Mutating an antibody Fv against an H-type lectin domain-containing protein

The target was an H-type lectin domain-containing protein from an Acidobacteriota bacterium.

Target sequence, possibly a single domain: MRIENGRYSAGEFHERWGLVEGGLSRKRIFTDKINFSGPFENPPKVLIAISGFDISDAGVSFRSSFDVQAAHITAEGFTVQFNAYEASRVRSLTVDWLAIGA

Starting VH and VL, each numbered sequentially: VH: QVQLKQSGAELVRPGASVKLSCKASGYTFTSEYVNWLKKRPGQGLEWIARINLYYLSIYYNENFKDKATLTAEKSSSNVYMQLSSLTSEDSAVYFCARYVIQDTDDGIILEYVWGTGTTVTVSS VL: DIVMTQSQKFMSTSGGDRVSITCKTSQNIGNDLAWFQQKPGQSPKLLIYSASDRLTGVSDRFTGSGSGTEFIFTISYAQSEDLADYFCHQDYNPTETFGAGTKLELK

Computed backbone of the complex, before any changes:
């Protein structure tokens, strides 16, 4: 059994950040790639959780809704994905992640 | 490959009600919103309402809040719109539509998928 | 409601020229503007979202620019398949609104 953990942060100064603005008719997504320090034998299980955020007032709605997920998990890494819903204005997110495998 | 299948054409009398359906098929996890729109000949599109299928929250155009009522069956991926107290001005093609967002390693593939449309004809 | 004004109801092209379509909004909507193309008998197609972002597969002849209250859709050199109705859309407010459209015609 091998365990690897890490922390990832990104926010509005990232060139592909699109979670501060954006229309209400769709989910808004930010993605980036996380590489493990070395490959697992097989794709591990990855747990990911928000450990910090910076949001601002949308002015037109009182609902803020956002989440995170680990996608495209391989032996070499995974994609961190941030999702924003409604009028959420997400300026940054910090996540902690944990990979467990062999 | 999300598809939006809409119910068939409706011929109704003034004062009646009609319930239109929109069924999503294919993978829908990446898109939680469904919009309903009205299109009359020679006029622009009118937005009626939007439903978020995750929270089941609904936003109505103020001009349609006494006309349209949205409901959904999340388990079957069905969204419904009931139009009440029909008049000749409600004769139109009604569409459901949604963004479909597919995440990839270095990019977002975005599409806007339209339903097949339902023609409602209100005849006196 | 946010009013979306496309002051040009019709535009003409002789082919190969640059066409620019304007959409003005009654209030600041940041970049929450989309451009749709609709040909007769077809569903509208989304070309541009977030004011300037092209969908995958949309020709680079189509560009969007502007922010806030004034937005421009440009066809760098118009072709016969570009003859269509073009309209803007905002989803900045909970109530979405559409422009009335600009029809691109031959000559």
């Amino acid at each position: 059994m091998r365990i690897e953990n890490g922390r990832y942060s990104a926010g509005e100064f990232h060139e592909r950040w699109g979670l501060v603005e954006g229309g209400l008719s769709r989910k808004r997504i930010f993605t980036d790639k996380i590489n493990f320090s070395g490959p697992f034998e097989n794709p591990p299980k990855v747990l990911i959780a928000i450990s910090g955020f910076d949001i601002s007032d949308a002015g037109v709605s009182f609902r803020s809704s956002f989440d995170v997920q680990a996608a495209h998990i391989t032996a070499e890494g995974f994609t961190v994905q941030f999702n924003a819903y409604e009028a959420s204005r997400v300026r940054s997110l910090t996540v902690d992640w944990l990979a467990i495998g062999a | 490959q999300v598809q939006l299948k809409q119910s068939g054409a409706e011929l109704v009398r003034p004062g009646a009600s009609v319930k239109l359906s929109c069924k999503a098929s294919g993978y829908t996890f990446t898109s939680e919103y469904v919009n309903w729109l009205k299109k009359r000949p020679g006029q622009g599109l009118e937005w009626i309402a939007r439903i978020n299928l995750y929270y089941l929250s609904i936003y109505y155009n103020e001009n349609f809040k006494d006309k349209a009522t949205l409901t959904a069956e999340k388990s079957s991926s069905n969204v419904y719109m009931q139009l009440s107290s029909l008049t000749s001005e409600d004769s139109a093609v009604y569409f459901c539509a949604r963004y479909v967002i597919q995440d990839t390693d270095d990019g977002i593939i975005l599409e806007y998928v339209w339903g097949t449309g339902t023609t409602v004809t209100v005849s006196s | 409601d946010i009013v979306m004004t496309q002051s040009q109801k019709f535009m003409s092209t002789s082919g190969g020229d640059r066409v620019s379509i304007t959409c003005k909004t009654s209030q600041n909507i940041g970049n929450d503007l989309a451009w749709f193309q609709q040909k007769p008998g077809q569903s509208p197609k989304l070309l541009i979202y977030s004011a300037s972002d092209r969908l995958t597969g949309v020709s680079d002849r189509f560009t969007g620019s502007g922010s806030g209250t004034e937005f421009i859709f440009t066809i760098s050199y118009a072709q016969s398949e570009d003859l269509a109705d073009y309209f803007c859309h905002q989803d900045y407010n909970p109530t979405e609104t559409f422009g009335a459209g600009t029809k691109l015609e031959l000559k």

All structures and effects described here were predicted by computation, not measured, and real binding may differ.

Candidate 1. VH serine 31, a CDR-H1 residue with no stable target contact, was mutated to aspartate. Predicted binding stayed about the same, and the parent sequence was kept. Asp31 only grazed target Lys27 and Tyr85, probably too loosely for its charge to help.

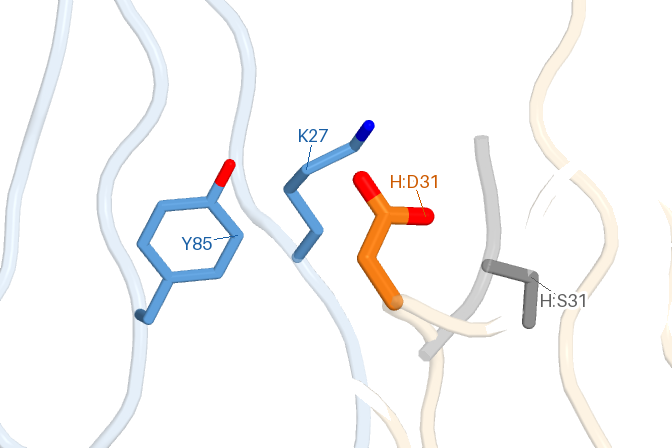
VH serine 31 (old side chain, gray) to aspartate (new side chain, orange), with target Lys27 and Tyr85 in blue. Only one of the repeated predictions is pictured each time, with dashes for its possible hydrogen bonds; a bond that most other predictions lack is treated as absent in the text.

Candidate 2. Two VH mutations came together: phenylalanine 29 to glutamine in CDR-H1 and tyrosine 99 to asparagine in CDR-H3. Phe29 had brushed target Lys27, while Tyr99 had rested against target Ser25 and Arg26. The pair was predicted to diminish binding greatly and was dropped. No reliable pose emerged. Replacing two rings with smaller polar groups may have cost packing, but their effects could not be separated.

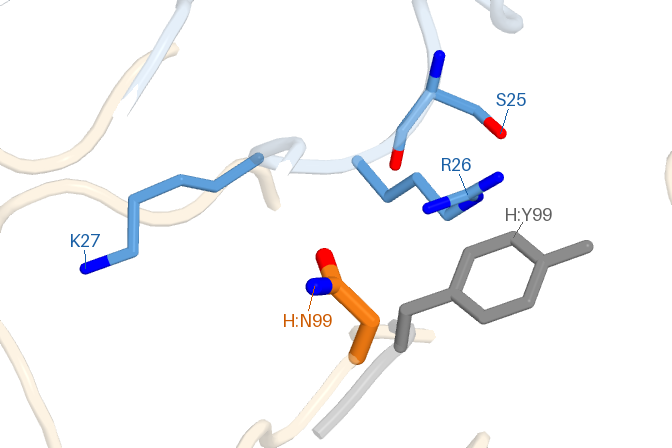
VH tyrosine 99 to asparagine, with target Ser25, Arg26 and Lys27.

Candidate 3. VL tyrosine 49, a framework residue in marginal contact with target Arg26, was changed to asparagine. This was predicted to diminish binding, so the parent sequence stood. The candidate could not be placed confidently on the target, and so slight an original contact offered little explanation.

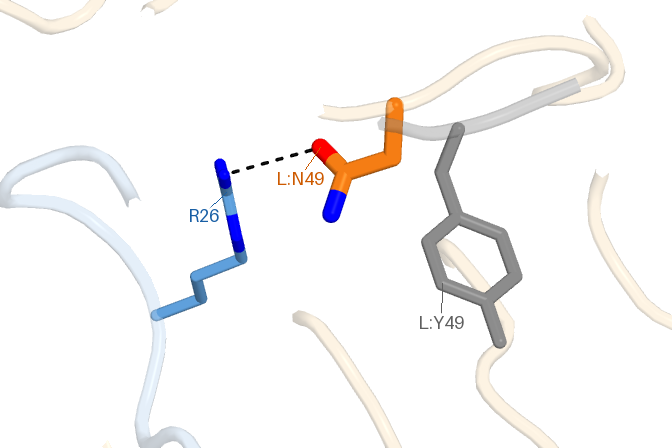
VL tyrosine 49 to asparagine, beside target Arg26.

Candidate 4. VH tyrosine 99 to leucine replaced the ring that lay against target Ser25 and Arg26. The mutation was predicted to diminish binding and was discarded. There was no dependable pose to inspect, but the result suggested that a branched hydrophobic side chain could not stand in for tyrosine's broad, flat ring.

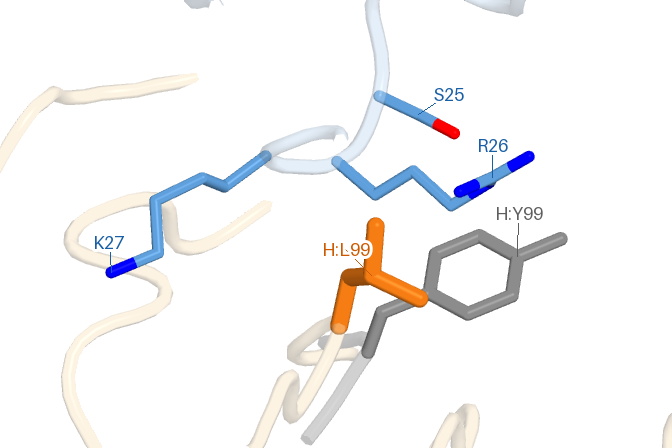
VH tyrosine 99 to leucine, with target Ser25, Arg26 and Lys27.

Candidate 5. VH phenylalanine 29 to tyrosine added a hydroxyl to a residue that scarcely reached target Lys27. Little change in binding was predicted, and the parent sequence remained. Tyr29 had no consistent target contact. Elsewhere, VH Ser57 gained a hydrogen bond to target Glu86, without evident net benefit.

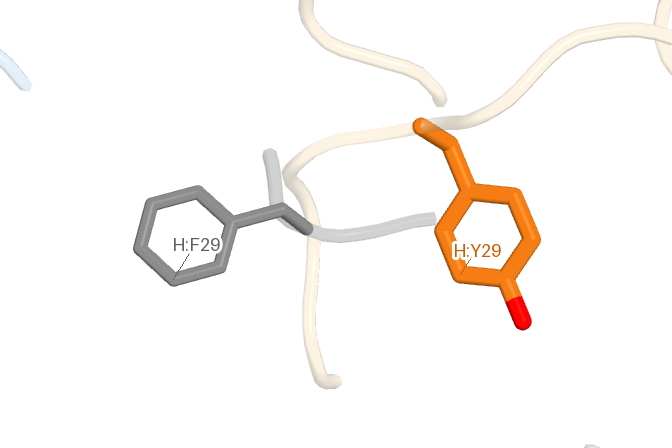
VH phenylalanine 29 to tyrosine, with no target residue near enough to show.

Candidate 6. VL tyrosine 49, at the fringe of target Arg26, was next mutated to proline. Binding was predicted to hold roughly steady, and the mutation was not adopted. Pro49 made no lasting target contact. The touch on Arg26 therefore seemed dispensable, which left the earlier asparagine result unexplained.

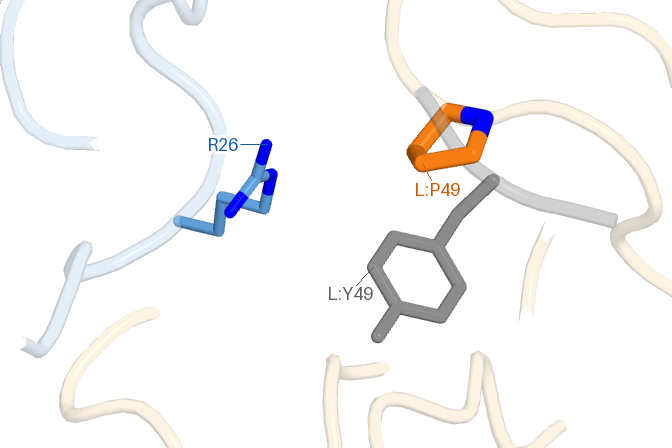
VL tyrosine 49 to proline, beside target Arg26.

Candidate 7. VH asparagine 35 to aspartate in CDR-H1 was paired with VH tyrosine 59 to leucine in CDR-H2. Asn35 had skimmed target Ser25, and Tyr59 had hydrogen-bonded to target Glu86. Together they were predicted to diminish binding, and neither was kept. The pose was uncertain. Leucine has no hydroxyl to offer a carboxylate, and aspartate added a charge near the interface, so either could have been responsible.

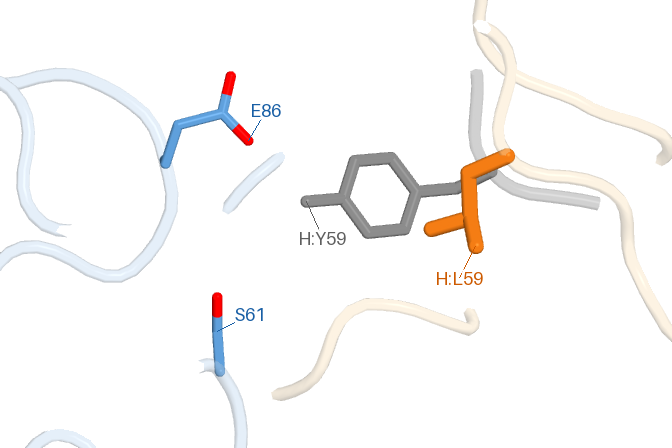
VH tyrosine 59 to leucine, with target Ser61 and Glu86.

Candidate 8. VH isoleucine 101, which sat against target Lys27 and Ile29 from CDR-H3, was shortened to valine. The prediction was for essentially unchanged binding, leaving the parent sequence in place. Val101 kept the hydrophobic contact with Ile29, which may have sufficed. The VH Thr30 backbone gained a hydrogen bond to target Lys27, while VL Asp32 lost one to the backbone of target Gly22.

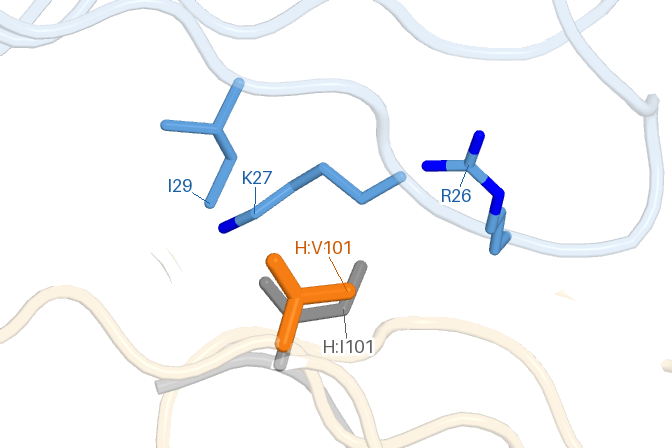
VH isoleucine 101 to valine, with target Arg26, Lys27 and Ile29.

Candidate 9. VH glutamine 102, a CDR-H3 residue without a steady target partner, became glutamate. The mutation was predicted to boost binding and entered the parent sequence. Glu102 had no steady partner either, but contacts changed elsewhere. VH Tyr33 met target Tyr85, and VH Tyr55 moved its hydrogen bond from target Ser65 to Asp67. Hydrogen bonds from VH Asn52 to target Glu86 and from VL Asp32 to target Gly22 disappeared. These exchanges did not clearly explain the gain, which may have been indirect.

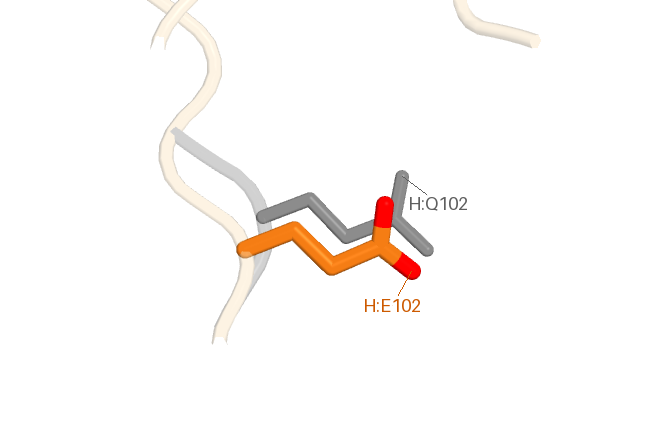
VH glutamine 102 to glutamate, with no target residue near enough to show.

Candidate 10. VH tyrosine 99 to histidine put a smaller, more polar ring where tyrosine had contacted target Ser25 and Arg26. Histidine was predicted to diminish binding and was rejected. It lay against Arg26 and hydrogen-bonded to Ser25, but VH Tyr33 lost its packing against target Ser25, as did VH Arg50 against target Leu24. VL Asp32 also switched its hydrogen bond from target Gly23 to Gly22. The new bond apparently did not repay the looser fit around it.

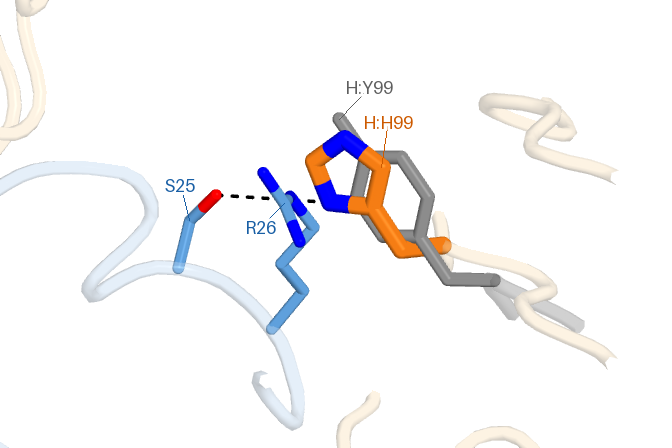
VH tyrosine 99 to histidine, with target Ser25 and Arg26.

Candidate 11. VH tyrosine 55 to phenylalanine removed the hydroxyl from a CDR-H2 residue that hydrogen-bonded to target Asp67 and leaned on Tyr85. Predicted binding hardly moved, and tyrosine stayed. Phe55 contacted target Ser65 and Tyr85, and VH Asn52 recovered its bond to target Glu86. Those gains perhaps offset the losses, which included VH Tyr33's contact with Tyr85 and VH Arg50's bond to the target Leu24 backbone.

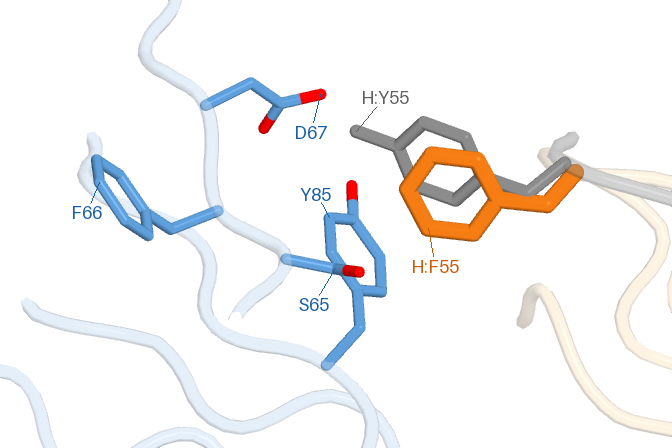
VH tyrosine 55 to phenylalanine, with target Ser65, Phe66, Asp67 and Tyr85.

Candidate 12. VH tyrosine 33 in CDR-H1 was mutated to glycine. It had pressed against target Ser25, Arg26 and Tyr85 and hydrogen-bonded to both the backbone and side chain of Glu86. Its removal was predicted to diminish binding sharply, so the parent sequence was retained. No trustworthy pose was found. Glycine probably left a gap where one side chain had bridged two target loops, and may also have made CDR-H1 more flexible.

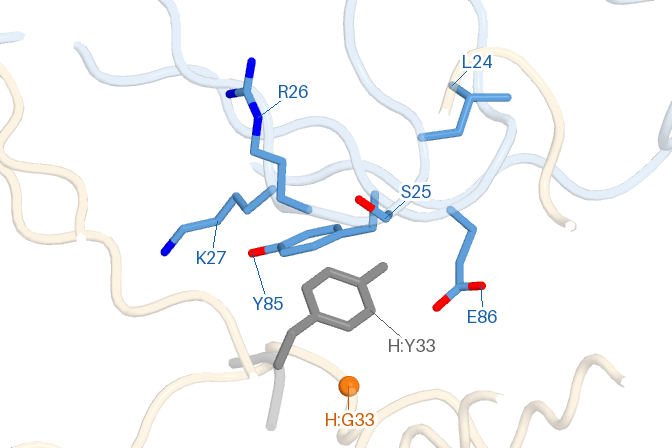
VH tyrosine 33 to glycine, with target residues including Ser25, Arg26, Tyr85 and Glu86.

Candidate 13. VH glutamate 32 to asparagine in CDR-H1 accompanied VH tyrosine 99 to alanine. Glu32 had contacted target Tyr85 and formed a salt bridge with Lys27, while Tyr99 had lain against target Ser25 and Arg26. The combination was predicted to diminish binding severely and was set aside. Its pose could not be established. Losing a charge pair and a large ring plausibly both mattered, though their shares were unknown.

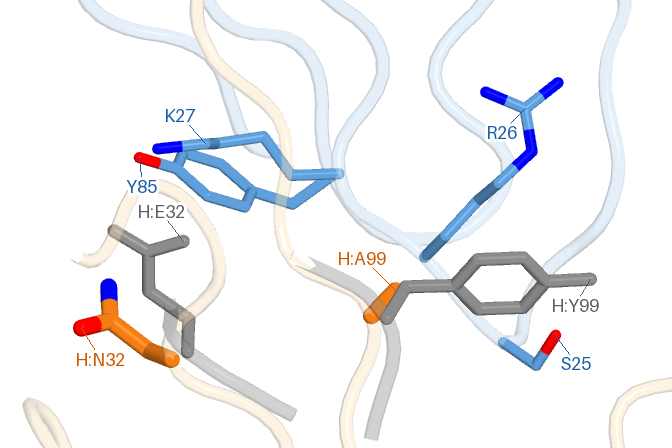
VH glutamate 32 to asparagine and tyrosine 99 to alanine, with target Ser25, Arg26, Lys27 and Tyr85.

Candidate 14. VH asparagine 52 in CDR-H2, by now only lightly touching target Tyr85 and Glu86, was changed to phenylalanine. This was predicted to boost binding, and the candidate became the parent sequence. Phe52 settled against both residues, likely filling space that asparagine had left open. VH Tyr55 regained its hydrogen bond to target Ser65. Meanwhile, VH Glu32 and Tyr33 gave up their packing with Tyr85, and VH Arg50 lost its bond to the target Leu24 backbone.

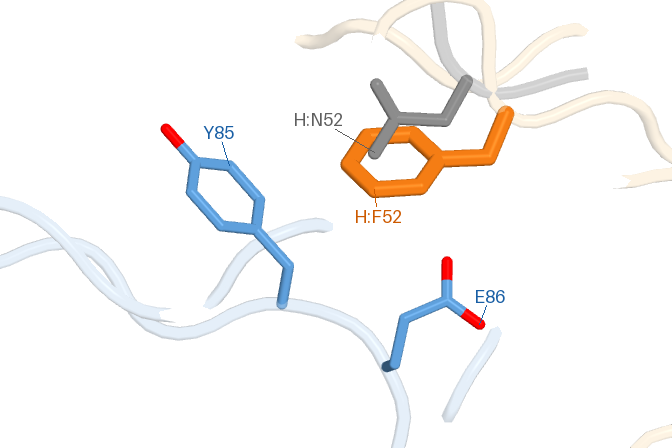
VH asparagine 52 to phenylalanine, with target Tyr85 and Glu86.

Candidate 15. VH tyrosine 55 to phenylalanine was tried in the new parent sequence, where Tyr55 lay against target Arg63 and Ser65 and hydrogen-bonded to the latter. It was predicted to diminish binding greatly and was not kept. Phe55 contacted target Ser65 and Tyr85, and the pose shifted. VH Tyr33 left target Ser25 and Arg26 for Leu24 and lost its bond to the Glu86 backbone, although VH Tyr54 and Ser57 gained contacts. With VH Phe52 present, the previously dispensable hydroxyl seemed to help hold the antibody in position.

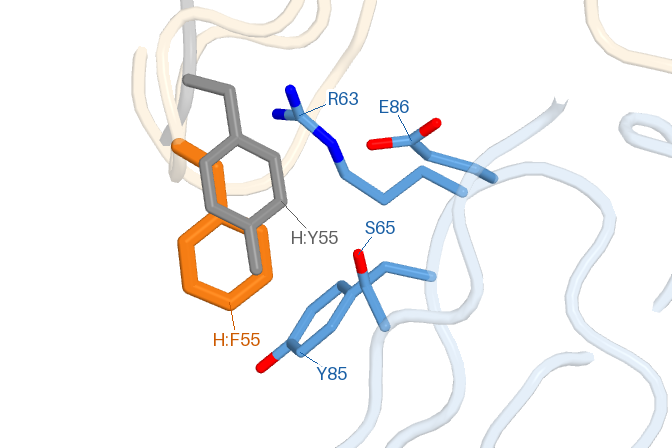
VH tyrosine 55 to phenylalanine, with target Arg63, Ser65, Tyr85 and Glu86.

Candidate 16. VH tyrosine 54, a CDR-H2 residue lacking regular target contact, was mutated to lysine. Binding was expected to remain much the same, and the parent sequence was unchanged. Lys54 formed a salt bridge with target Asp67. The cost of drawing both charges away from water may have cancelled their attraction.

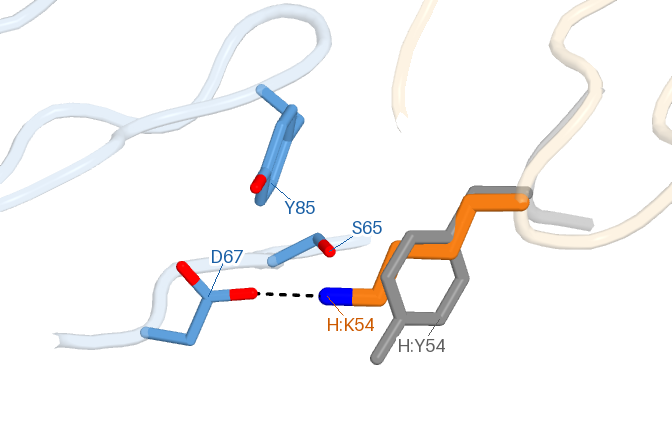
VH tyrosine 54 to lysine, with target Ser65, Asp67 and Tyr85.

Candidate 17. VH isoleucine 101 to valine was combined with VL proline 94 to tyrosine in CDR-L3. Ile101 had touched target Lys27 and Ile29, and Pro94 had touched target Leu24. The pair was predicted to boost binding, and both joined the parent sequence. Each kept those contacts, while Tyr94 also reached target Phe62 and hydrogen-bonded to the Arg63 backbone. VH Tyr59 gained packing with target Glu86, whereas VH Tyr99 released target Ser25 and VL Asp91 lost one bond to target Leu24. Tyrosine's longer reach was a plausible cause, since valine had been neutral in an earlier parent sequence, but Tyr94 was never tested alone.

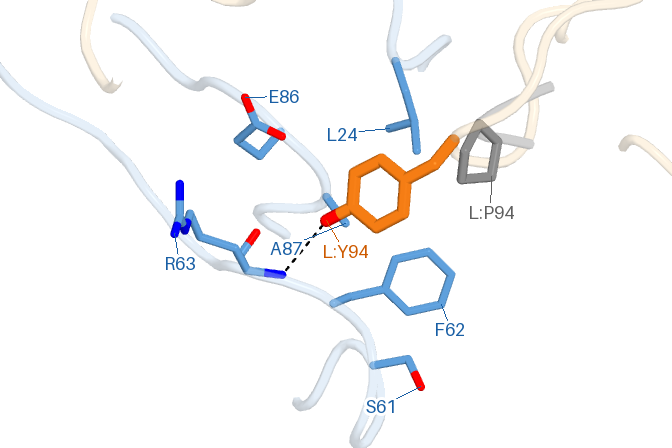
VL proline 94 to tyrosine, with target residues including Leu24, Phe62 and Arg63.

Candidate 18. VH serine 31 to aspartate came with VL glutamate 96 to leucine in CDR-L3. Ser31 now rested on target Tyr85, and Glu96 just reached target Ser25. These mutations were predicted to diminish binding steeply, and both were dropped. Asp31 formed a salt bridge with target Lys27, while Leu96 remained marginal to Ser25. VH Tyr99 regained Ser25, and VH Arg50 traded its Ser25 packing for a bond to the target Leu24 backbone. The contacts did not explain so large a loss. Removing Glu96 might have disturbed its polar surroundings, but neither mutation was isolated in this parent sequence.

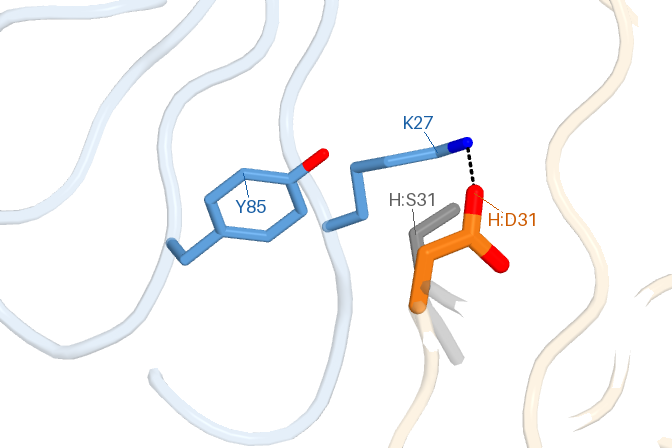
VH serine 31 to aspartate, with target Lys27 and Tyr85.

The best design overall was candidate 17, carrying VH asparagine 52 to phenylalanine, isoleucine 101 to valine and glutamine 102 to glutamate, plus VL proline 94 to tyrosine. Together these were predicted to boost binding greatly over the start, with moderate confidence in the modelled interface.

Final sequences: VH: QVQLKQSGAELVRPGASVKLSCKASGYTFTSEYVNWLKKRPGQGLEWIARIFLYYLSIYYNENFKDKATLTAEKSSSNVYMQLSSLTSEDSAVYFCARYVVEDTDDGIILEYVWGTGTTVTVSS VL: DIVMTQSQKFMSTSGGDRVSITCKTSQNIGNDLAWFQQKPGQSPKLLIYSASDRLTGVSDRFTGSGSGTEFIFTISYAQSEDLADYFCHQDYNYTETFGAGTKLELK

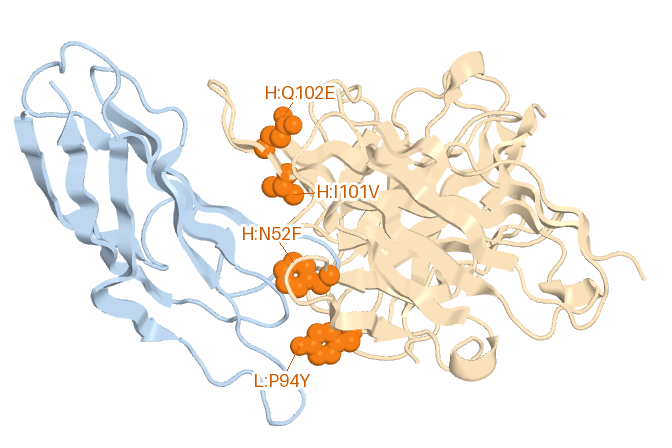
The final complex, with the target pale blue, the antibody pale orange and side chains that differ from the start as orange spheres.

Against this target, the predictions favored aromatic side chains laid against its loops and supported by polar bonds. VH Tyr33 bridged target Ser25 and Arg26 to Glu86, VH Tyr99 rested on target Arg26, and VH Phe52 covered target Tyr85 and Glu86. The best design also set VL Tyr94 against target Leu24 and Phe62. Its polar contacts included VH Glu32 with target Lys27, VH Tyr55 with target Ser65, VH Tyr59 with target Glu86, and VL Asp32 and Asp91 with the target backbone from Gly23 to Ser25. Either isoleucine or valine at VH 101 suited target Ile29, and glutamate was preferred at VH 102 for unclear reasons.

The predictions disfavored shrinking VH Tyr33 or Tyr99, removing the VH Tyr55 hydroxyl once Phe52 was present, and placing asparagine at VL 49. Replacements of VH Glu32, VH Tyr59 and VL Glu96 also fared poorly, though each was seen only alongside another mutation. A new salt bridge or hydrogen bond did not by itself ensure better predicted binding, whereas adding aromatic contact while preserving the central tyrosines was favored.